# Fitting a nanobody to an Anaerofustis glutaredoxin domain-containing protein

This site on a glutaredoxin domain-containing protein from Anaerofustis mixes leucines and isoleucines with glutamates, aspartates and lysines. A binder must cover the greasy side chains while leaving their charged neighbours either in water or paired with polar partners.

Target sequence: MKVTIYGMHKCINCRETMELFDSKKISYDFIEITDSTTTMKEFLKYRDNEKLFEEVKKENKIGIPFFVFEDGFKTLDIDKAINVIENN

Starting nanobody: QVQLVESGGGLVQAGGSLRLSCAASGSISHLGSSGWYRQAPGKQRELVATIFSSGYTLYADSVKGRFTISRDNAKNTVYLQMNSLKPEDTAVYYCRHYSYYGEGVDEYWGQGTQVTVSS

Predicted starting complex, target first:
Amino acid sequence: MKVTIYGMHKCINCRETMELFDSKKISYDFIEITDSTTTMKEFLKYRDNEKLFEEVKKENKIGIPFFVFEDGFKTLDIDKAINVIENN
Amino acid sequence: QVQLVESGGGLVQAGGSLRLSCAASGSISHLGSSGWYRQAPGKQRELVATIFSSGYTLYADSVKGRFTISRDNAKNTVYLQMNSLKPEDTAVYYCRHYSYYGEGVDEYWGQGTQVTVSS
């Protein structure tokens, strides 16, 4: 299952996530949200509108890494993301 | 507020073992990963090992087979068992804990503990 990861290379958790995915040979696209206003707007569209970001916004956090699957499943939890990939 | 306290460092002979501990005081909501980084004099901080809440682990190539990371969630403590130590492992070891709602460069780090491996 293909997954898109929104994040930042300066974010240690994003880097560790990519290293883990590489080590497990999981295919993914990584979107560096600070590359452009376009990539930032793509991320903010989710962050502003998806219910799963409610607690993130209350705590004044960015909410990365963020996982989006091609079937529409979305999560902030790497363990859930891996579980979806491995149990398909 | 969360405070991380590393312990278990020290001086050890090559081939020896040390066990590092890093305890968190306070609660970390949505804990995602815990891990260890190290920094030798004149070098950049590098990943040593990370353990995710699911139990998945990452290790630097230089420590695979010699180091084992583990976590005790009841004690909010991450451990690094370091076996077959080499002089090249000499560094300050920093622990970290991260919530999966994390921020760019903002995360919980310890103050570091010195590990010195003599030949």

All structures and binding outcomes here are computed, not measured, and may be mistaken. Numbering runs sequentially along each chain, without an antibody scheme. Residues belong to the nanobody unless identified as the target's. Each trial modifies, and is compared with, the working design, meaning the best so far.

## Trial 1

With F52→Y and Y56→H in CDR2 and E103→D in CDR3, computed binding goes down. Originally, F52 lies against target E16, L20 and I78, Y56 hydrogen-bonds to target E86, and E103 rests on target K61. The variant has no reliable pose, so the cause is unclear.

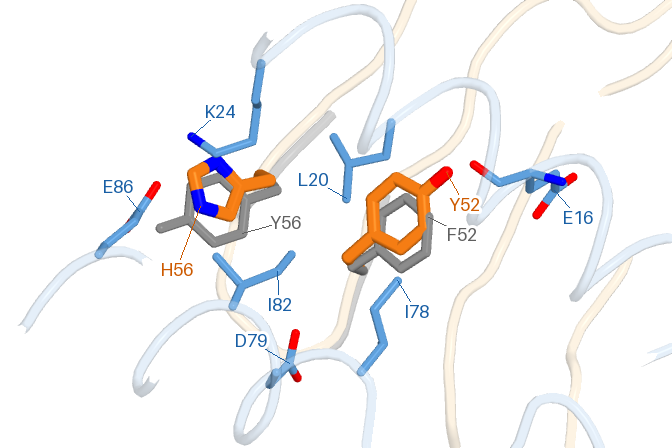
F52→Y and Y56→H overlaid on the earlier pose near target L20, I78 and E86, with old side chains gray, new ones orange and target residues blue. Only one of the repeated predictions is pictured each time, with dashes for its possible hydrogen bonds; the text goes by what most predictions agree on, which may be fewer bonds.

## Trial 2

Pairing F52→Y with Y98→W in CDR3 reduces predicted binding. Y98 hydrogen-bonds to target N13 and the backbone of target I64. Tryptophan is bulkier and lacks the hydroxyl, which may matter here, but no dependable structure confirms this.

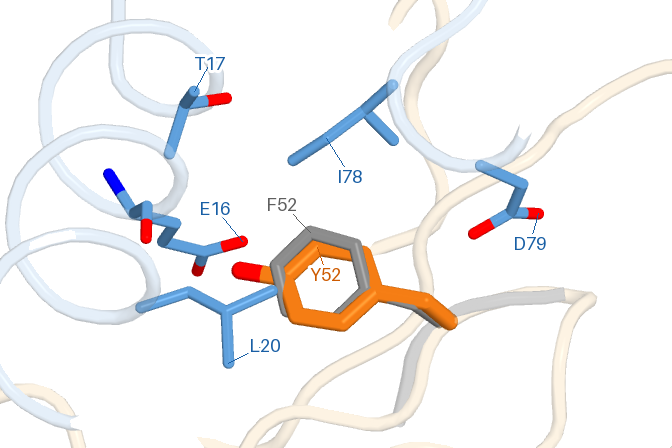
F52→Y overlaid near target E16, L20 and I78.

## Trial 3

The combination of S54→G in CDR2, Y98→W and E103→D underperforms in silico. S54 hydrogen-bonds to target D79 through both backbone and side chain, and glycine could keep only the former bond. With the new pose uncertain, no single replacement can be blamed.

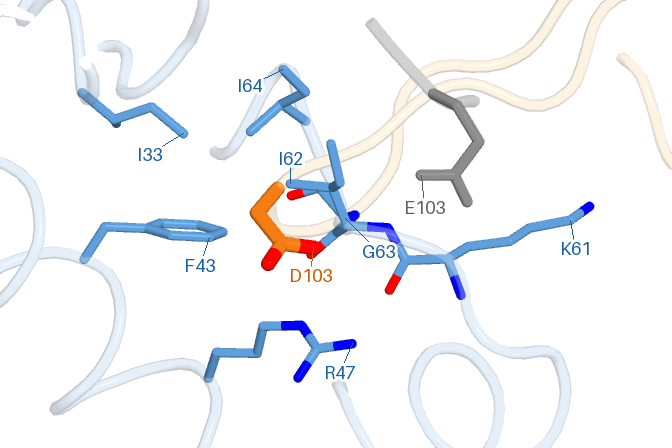
E103→D overlaid near target K61, I62 and G63.

## Trial 4

A variant with F52→P and L58→F, both in CDR2, is expected to be a weaker binder. Both original residues touch target E16 and L20. Proline may distort the backbone and phenylalanine may crowd this helix, although the new contacts are unresolved.

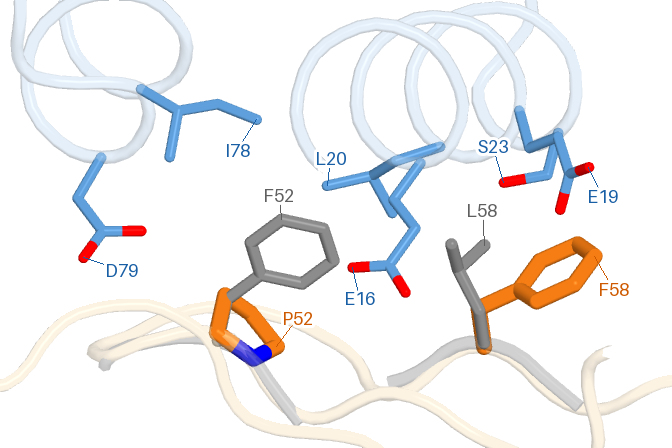
F52→P and L58→F overlaid near target E16, E19 and L20.

## Trial 5

G104→D alone, in CDR3, lowers computed binding. G104 only grazes target C11 and I62, and the variant cannot be placed reliably. Lost flexibility or an added charge near an acidic surface could be responsible.

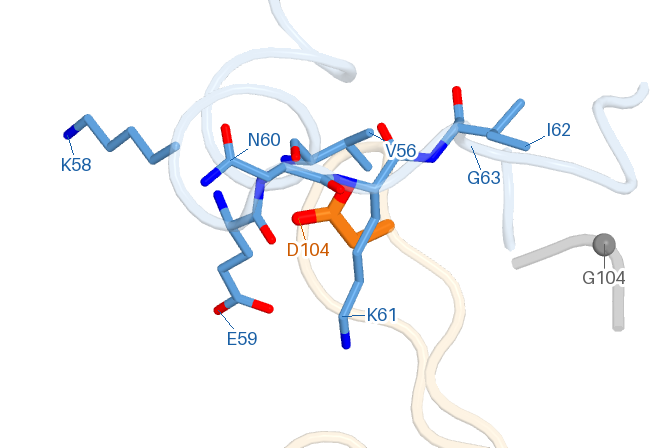
G104→D overlaid near target E59, K61 and I62.

## Trial 6

Predicted binding is reduced by S53→D in CDR2 together with G104→R. S53 hydrogen-bonds to target D79, so aspartate could turn an attraction into repulsion. No trustworthy pose tests that idea, and the arginine may also contribute.

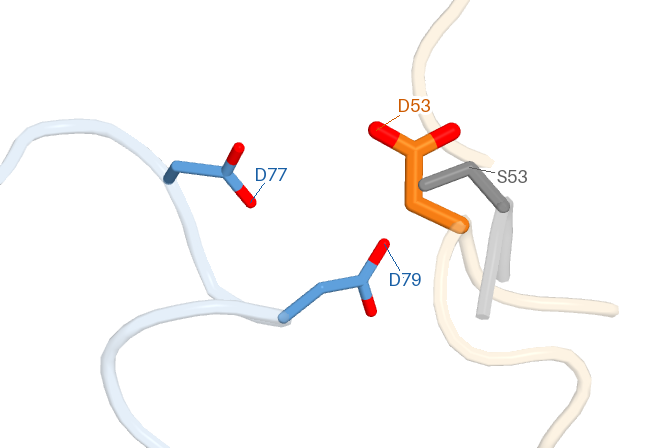
S53→D overlaid near target D77 and D79.

## Trial 7

With S54→G, Y56→H and E103→D, computed binding goes up. G54 keeps the backbone bond to target D79. H56 still lies against target K24 and I82 but gives up tyrosine's contacts with target L20 and E86. D103 leaves target K61 and hydrogen-bonds to the backbone of target I62.

Elsewhere, D106 gains a salt bridge to target K61, while Y37 and W109 lose contact with target I12, and Y98 with target I64. The new loop contacts may outweigh these losses. All three replacements, each previously part of a losing set, enter the working design.

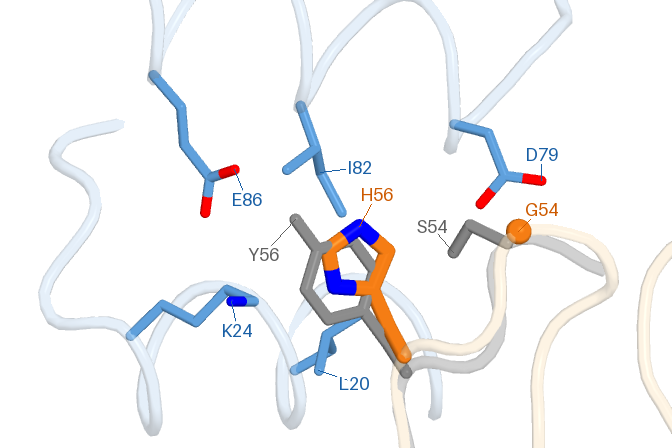
S54→G and Y56→H with target K24, D79, I82 and E86.

## Trial 8

S53→M, with R96→E and Y101→F in CDR3, underperforms in silico. S53 bonds to target D79, R96 forms a salt bridge with target E16, and Y101 leans on target V56 and K61. Reversing the charge at 96 is a plausible cause, but it is not isolated and the new geometry is uncertain.

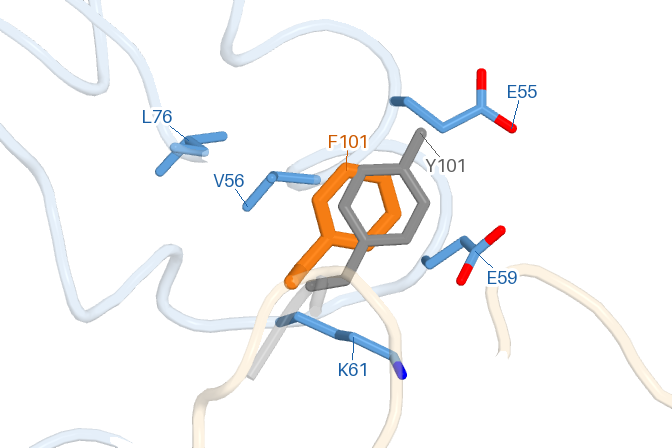
Y101→F with target V56, K61 and L76.

## Trial 9

Computed binding drops sharply with S99→R and Y100→R in CDR3. S99 only brushes target N13 and K61, and Y100 target L76 and D77, which explains little. Two long cations may be hard to accommodate even near acids, though no credible pose emerges.

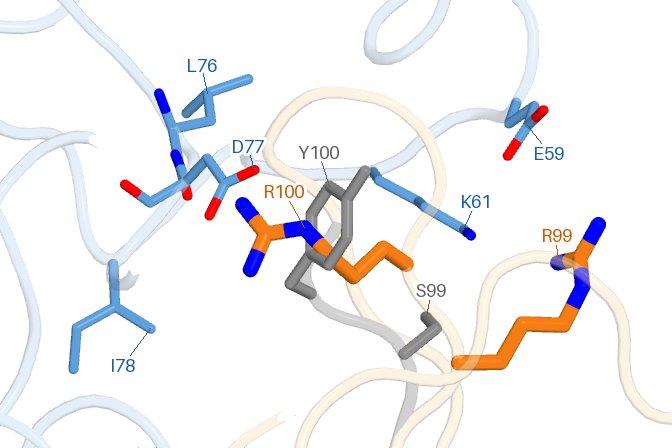
S99→R and Y100→R overlaid near target K61, L76 and D77.

## Trial 10

The CDR2 set F52→Y, H56→Q and L58→V is expected to give a much weaker binder. The original three cover a helical surface that includes target L20, K24, I78 and I82. Losing a ring and shortening the leucine may thin that cover, but the variant's placement is unreliable.

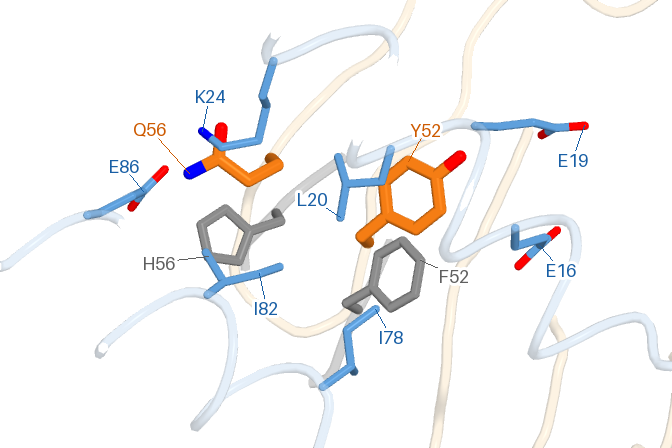
F52→Y and H56→Q with target L20, K24, I78 and I82.

## Trial 11

F52→Y plus D106→I in CDR3 greatly reduces predicted binding. D106 sits near the like charge of target E59 but pairs with target K61. Isoleucine removes both interactions, and the lost salt bridge may matter more, though no firm pose supports this.

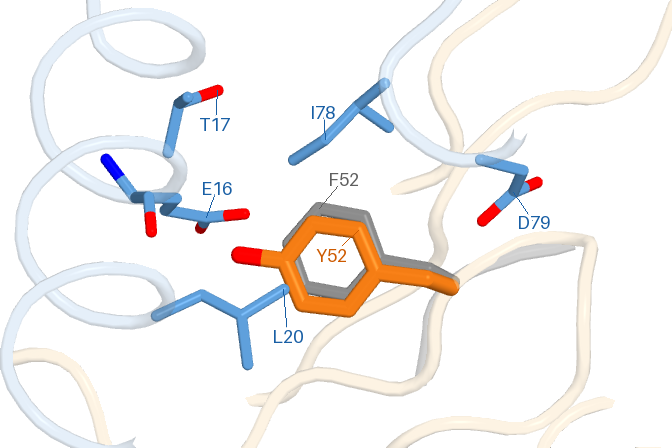
F52→Y overlaid near target E16, L20 and I78.

## Trial 12

Combining F52→Y with G102→A in CDR3 underperforms badly in silico. G102 skims target C11, N13 and I64. The loop may need glycine's small size or backbone freedom, but the variant's contacts are unknown and the two effects cannot be separated.

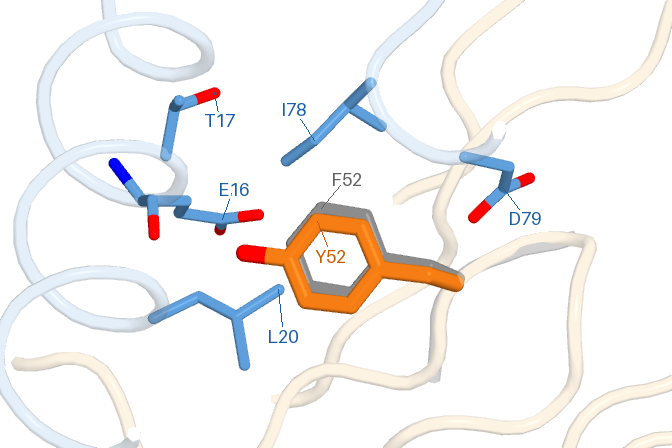
F52→Y overlaid near target T17, L20 and I78.

## Trial 13

Y100→N alone improves predicted binding. Asparagine, like tyrosine, makes only glancing contact with target L76 and D77, so local contacts do not explain the gain. However, R96 now rests on target I12, and Y98 touches and hydrogen-bonds to target E16, suggesting that the smaller residue lets CDR3 settle differently. N100 is carried forward.

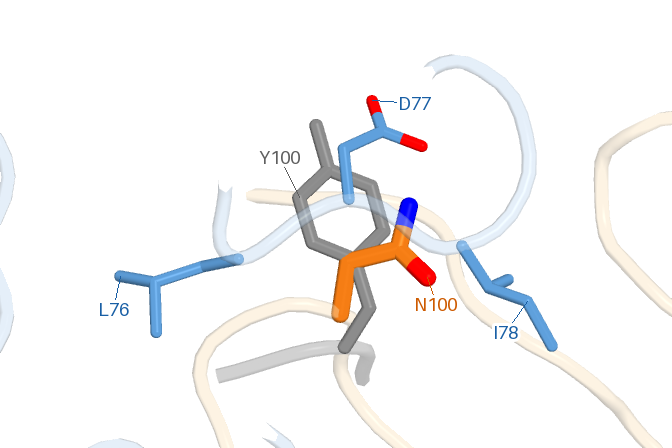
Y100→N with target L76, D77 and I78.

## Trial 14

With T57→M and L58→R in CDR2, computed binding falls steeply. T57 hardly reaches target L20, while L58 lies against target E19. Arginine might seem a natural partner for that glutamate, but compact nonpolar packing may suit it better. The pose is uncertain, and methionine could share the blame.

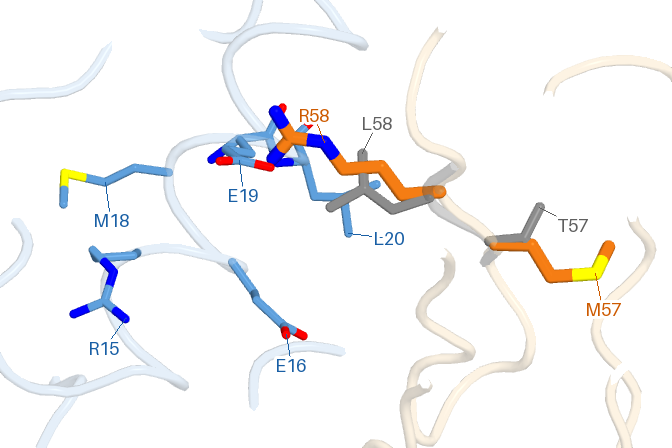
T57→M and L58→R overlaid near target E16, E19 and L20.

## Trial 15

G54→A and L58→I leave predicted binding essentially unchanged. A54 touches target D79 but loses glycine's backbone bond to it. I58 extends contact from target E19 to target E16 and L20, while Y98 loses its packing against target E16. These changes may cancel, and neither replacement is kept.

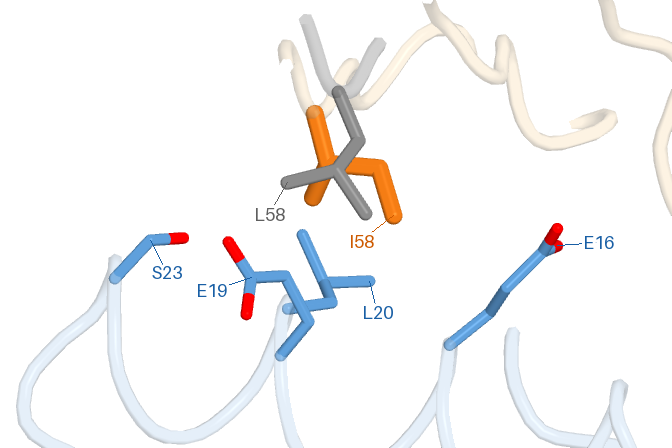
L58→I with target E16, E19 and L20.

## Trial 16

F52→Y with Y98→W outperforms the working design in silico. Y52 keeps target L20 and I78 but leaves target E16. W98 trades contacts with target I12 and E16 for packing and a hydrogen bond at target N13. Nearby, Y37 regains target I12, R96 bonds to target N13, and L47 takes over from T50 in packing against target E16.

Both replacements are kept. The same pair lost in trial 2, so its effect appears to depend on the intervening changes at 54, 56, 100 and 103.

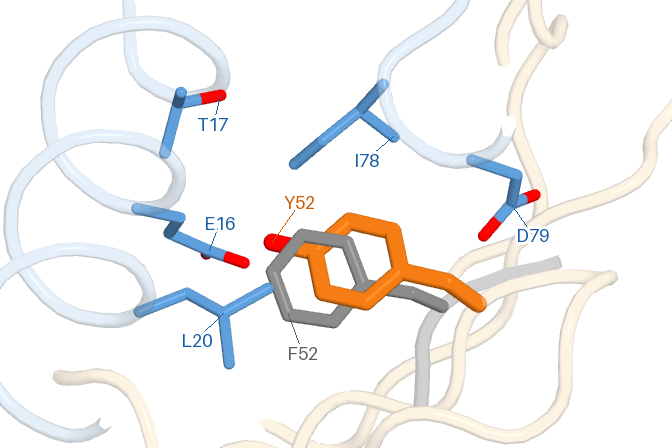
F52→Y with target E16, L20 and I78.

## Trial 17

S33→N in CDR1 with D103→Q is expected to give a stronger binder. N33 grazes target D79, where serine had no lasting contact. Q103 gives up hydrogen bonds to the backbone of target I62 and I64 and only brushes target D77, against which N100 now packs. CDR3 may have shifted, but the contacts do not fully explain the gain. Both replacements are carried forward.

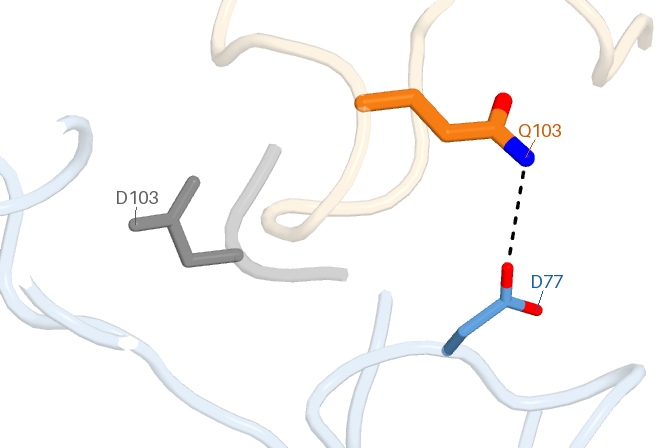
D103→Q near target D77, with the old binder overlaid on the new pose.

## Trial 18

Computed binding goes down with S99→L and G104→D. Position 99 has no stable target contact before or after. G104 lightly touches target E55, whereas D104 sits close to target E59. Repulsion between the acids is a likely cause, consistent with trial 5.

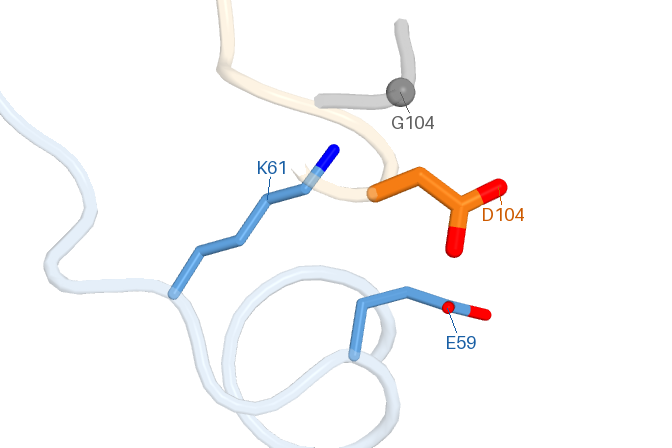
G104→D near target E59 and K61, with the old binder overlaid on the new pose.

## What this target wants

The best design comes from trial 17, and its predicted binding is far better than the starting nanobody's. It carries S33→N, F52→Y, S54→G, Y56→H, Y98→W, Y100→N and E103→Q.

Final sequence: QVQLVESGGGLVQAGGSLRLSCAASGSISHLGNSGWYRQAPGKQRELVATIYSGGHTLYADSVKGRFTISRDNAKNTVYLQMNSLKPEDTAVYYCRHWSNYGQGVDEYWGQGTQVTVSS

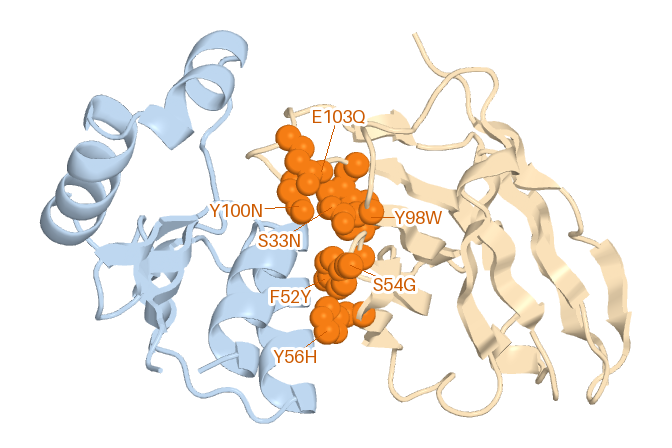
The final complex, with the target pale blue, the binder pale orange and side chains that differ from the start as orange spheres.

Along the helices, the predictions favor an aromatic ring at 52 over target L20 and I78, histidine at 56 against target K24 and I82, and leucine or isoleucine at 58. They also favor hydrogen-bond partners for the polar groups: framework Y37 and CDR2 T50 for target E16, R96 for target N13, and the G54 backbone for target D79. Framework L47 adds packing against target E16.

Along the target's loops, they favor a small polar residue at 100 beside target D77, with Y101 spread over target K61, G63, I64 and L76, and V105 against target K61.

They disfavor aspartate at 104. Less certainly, because these came in combinations, they disfavor acids at 53 and 96, arginines at 58, 99, 100 and 104, and proline at 52. Y52 with W98 helps only in the later background, so a losing pair can merit another trial once its surroundings change.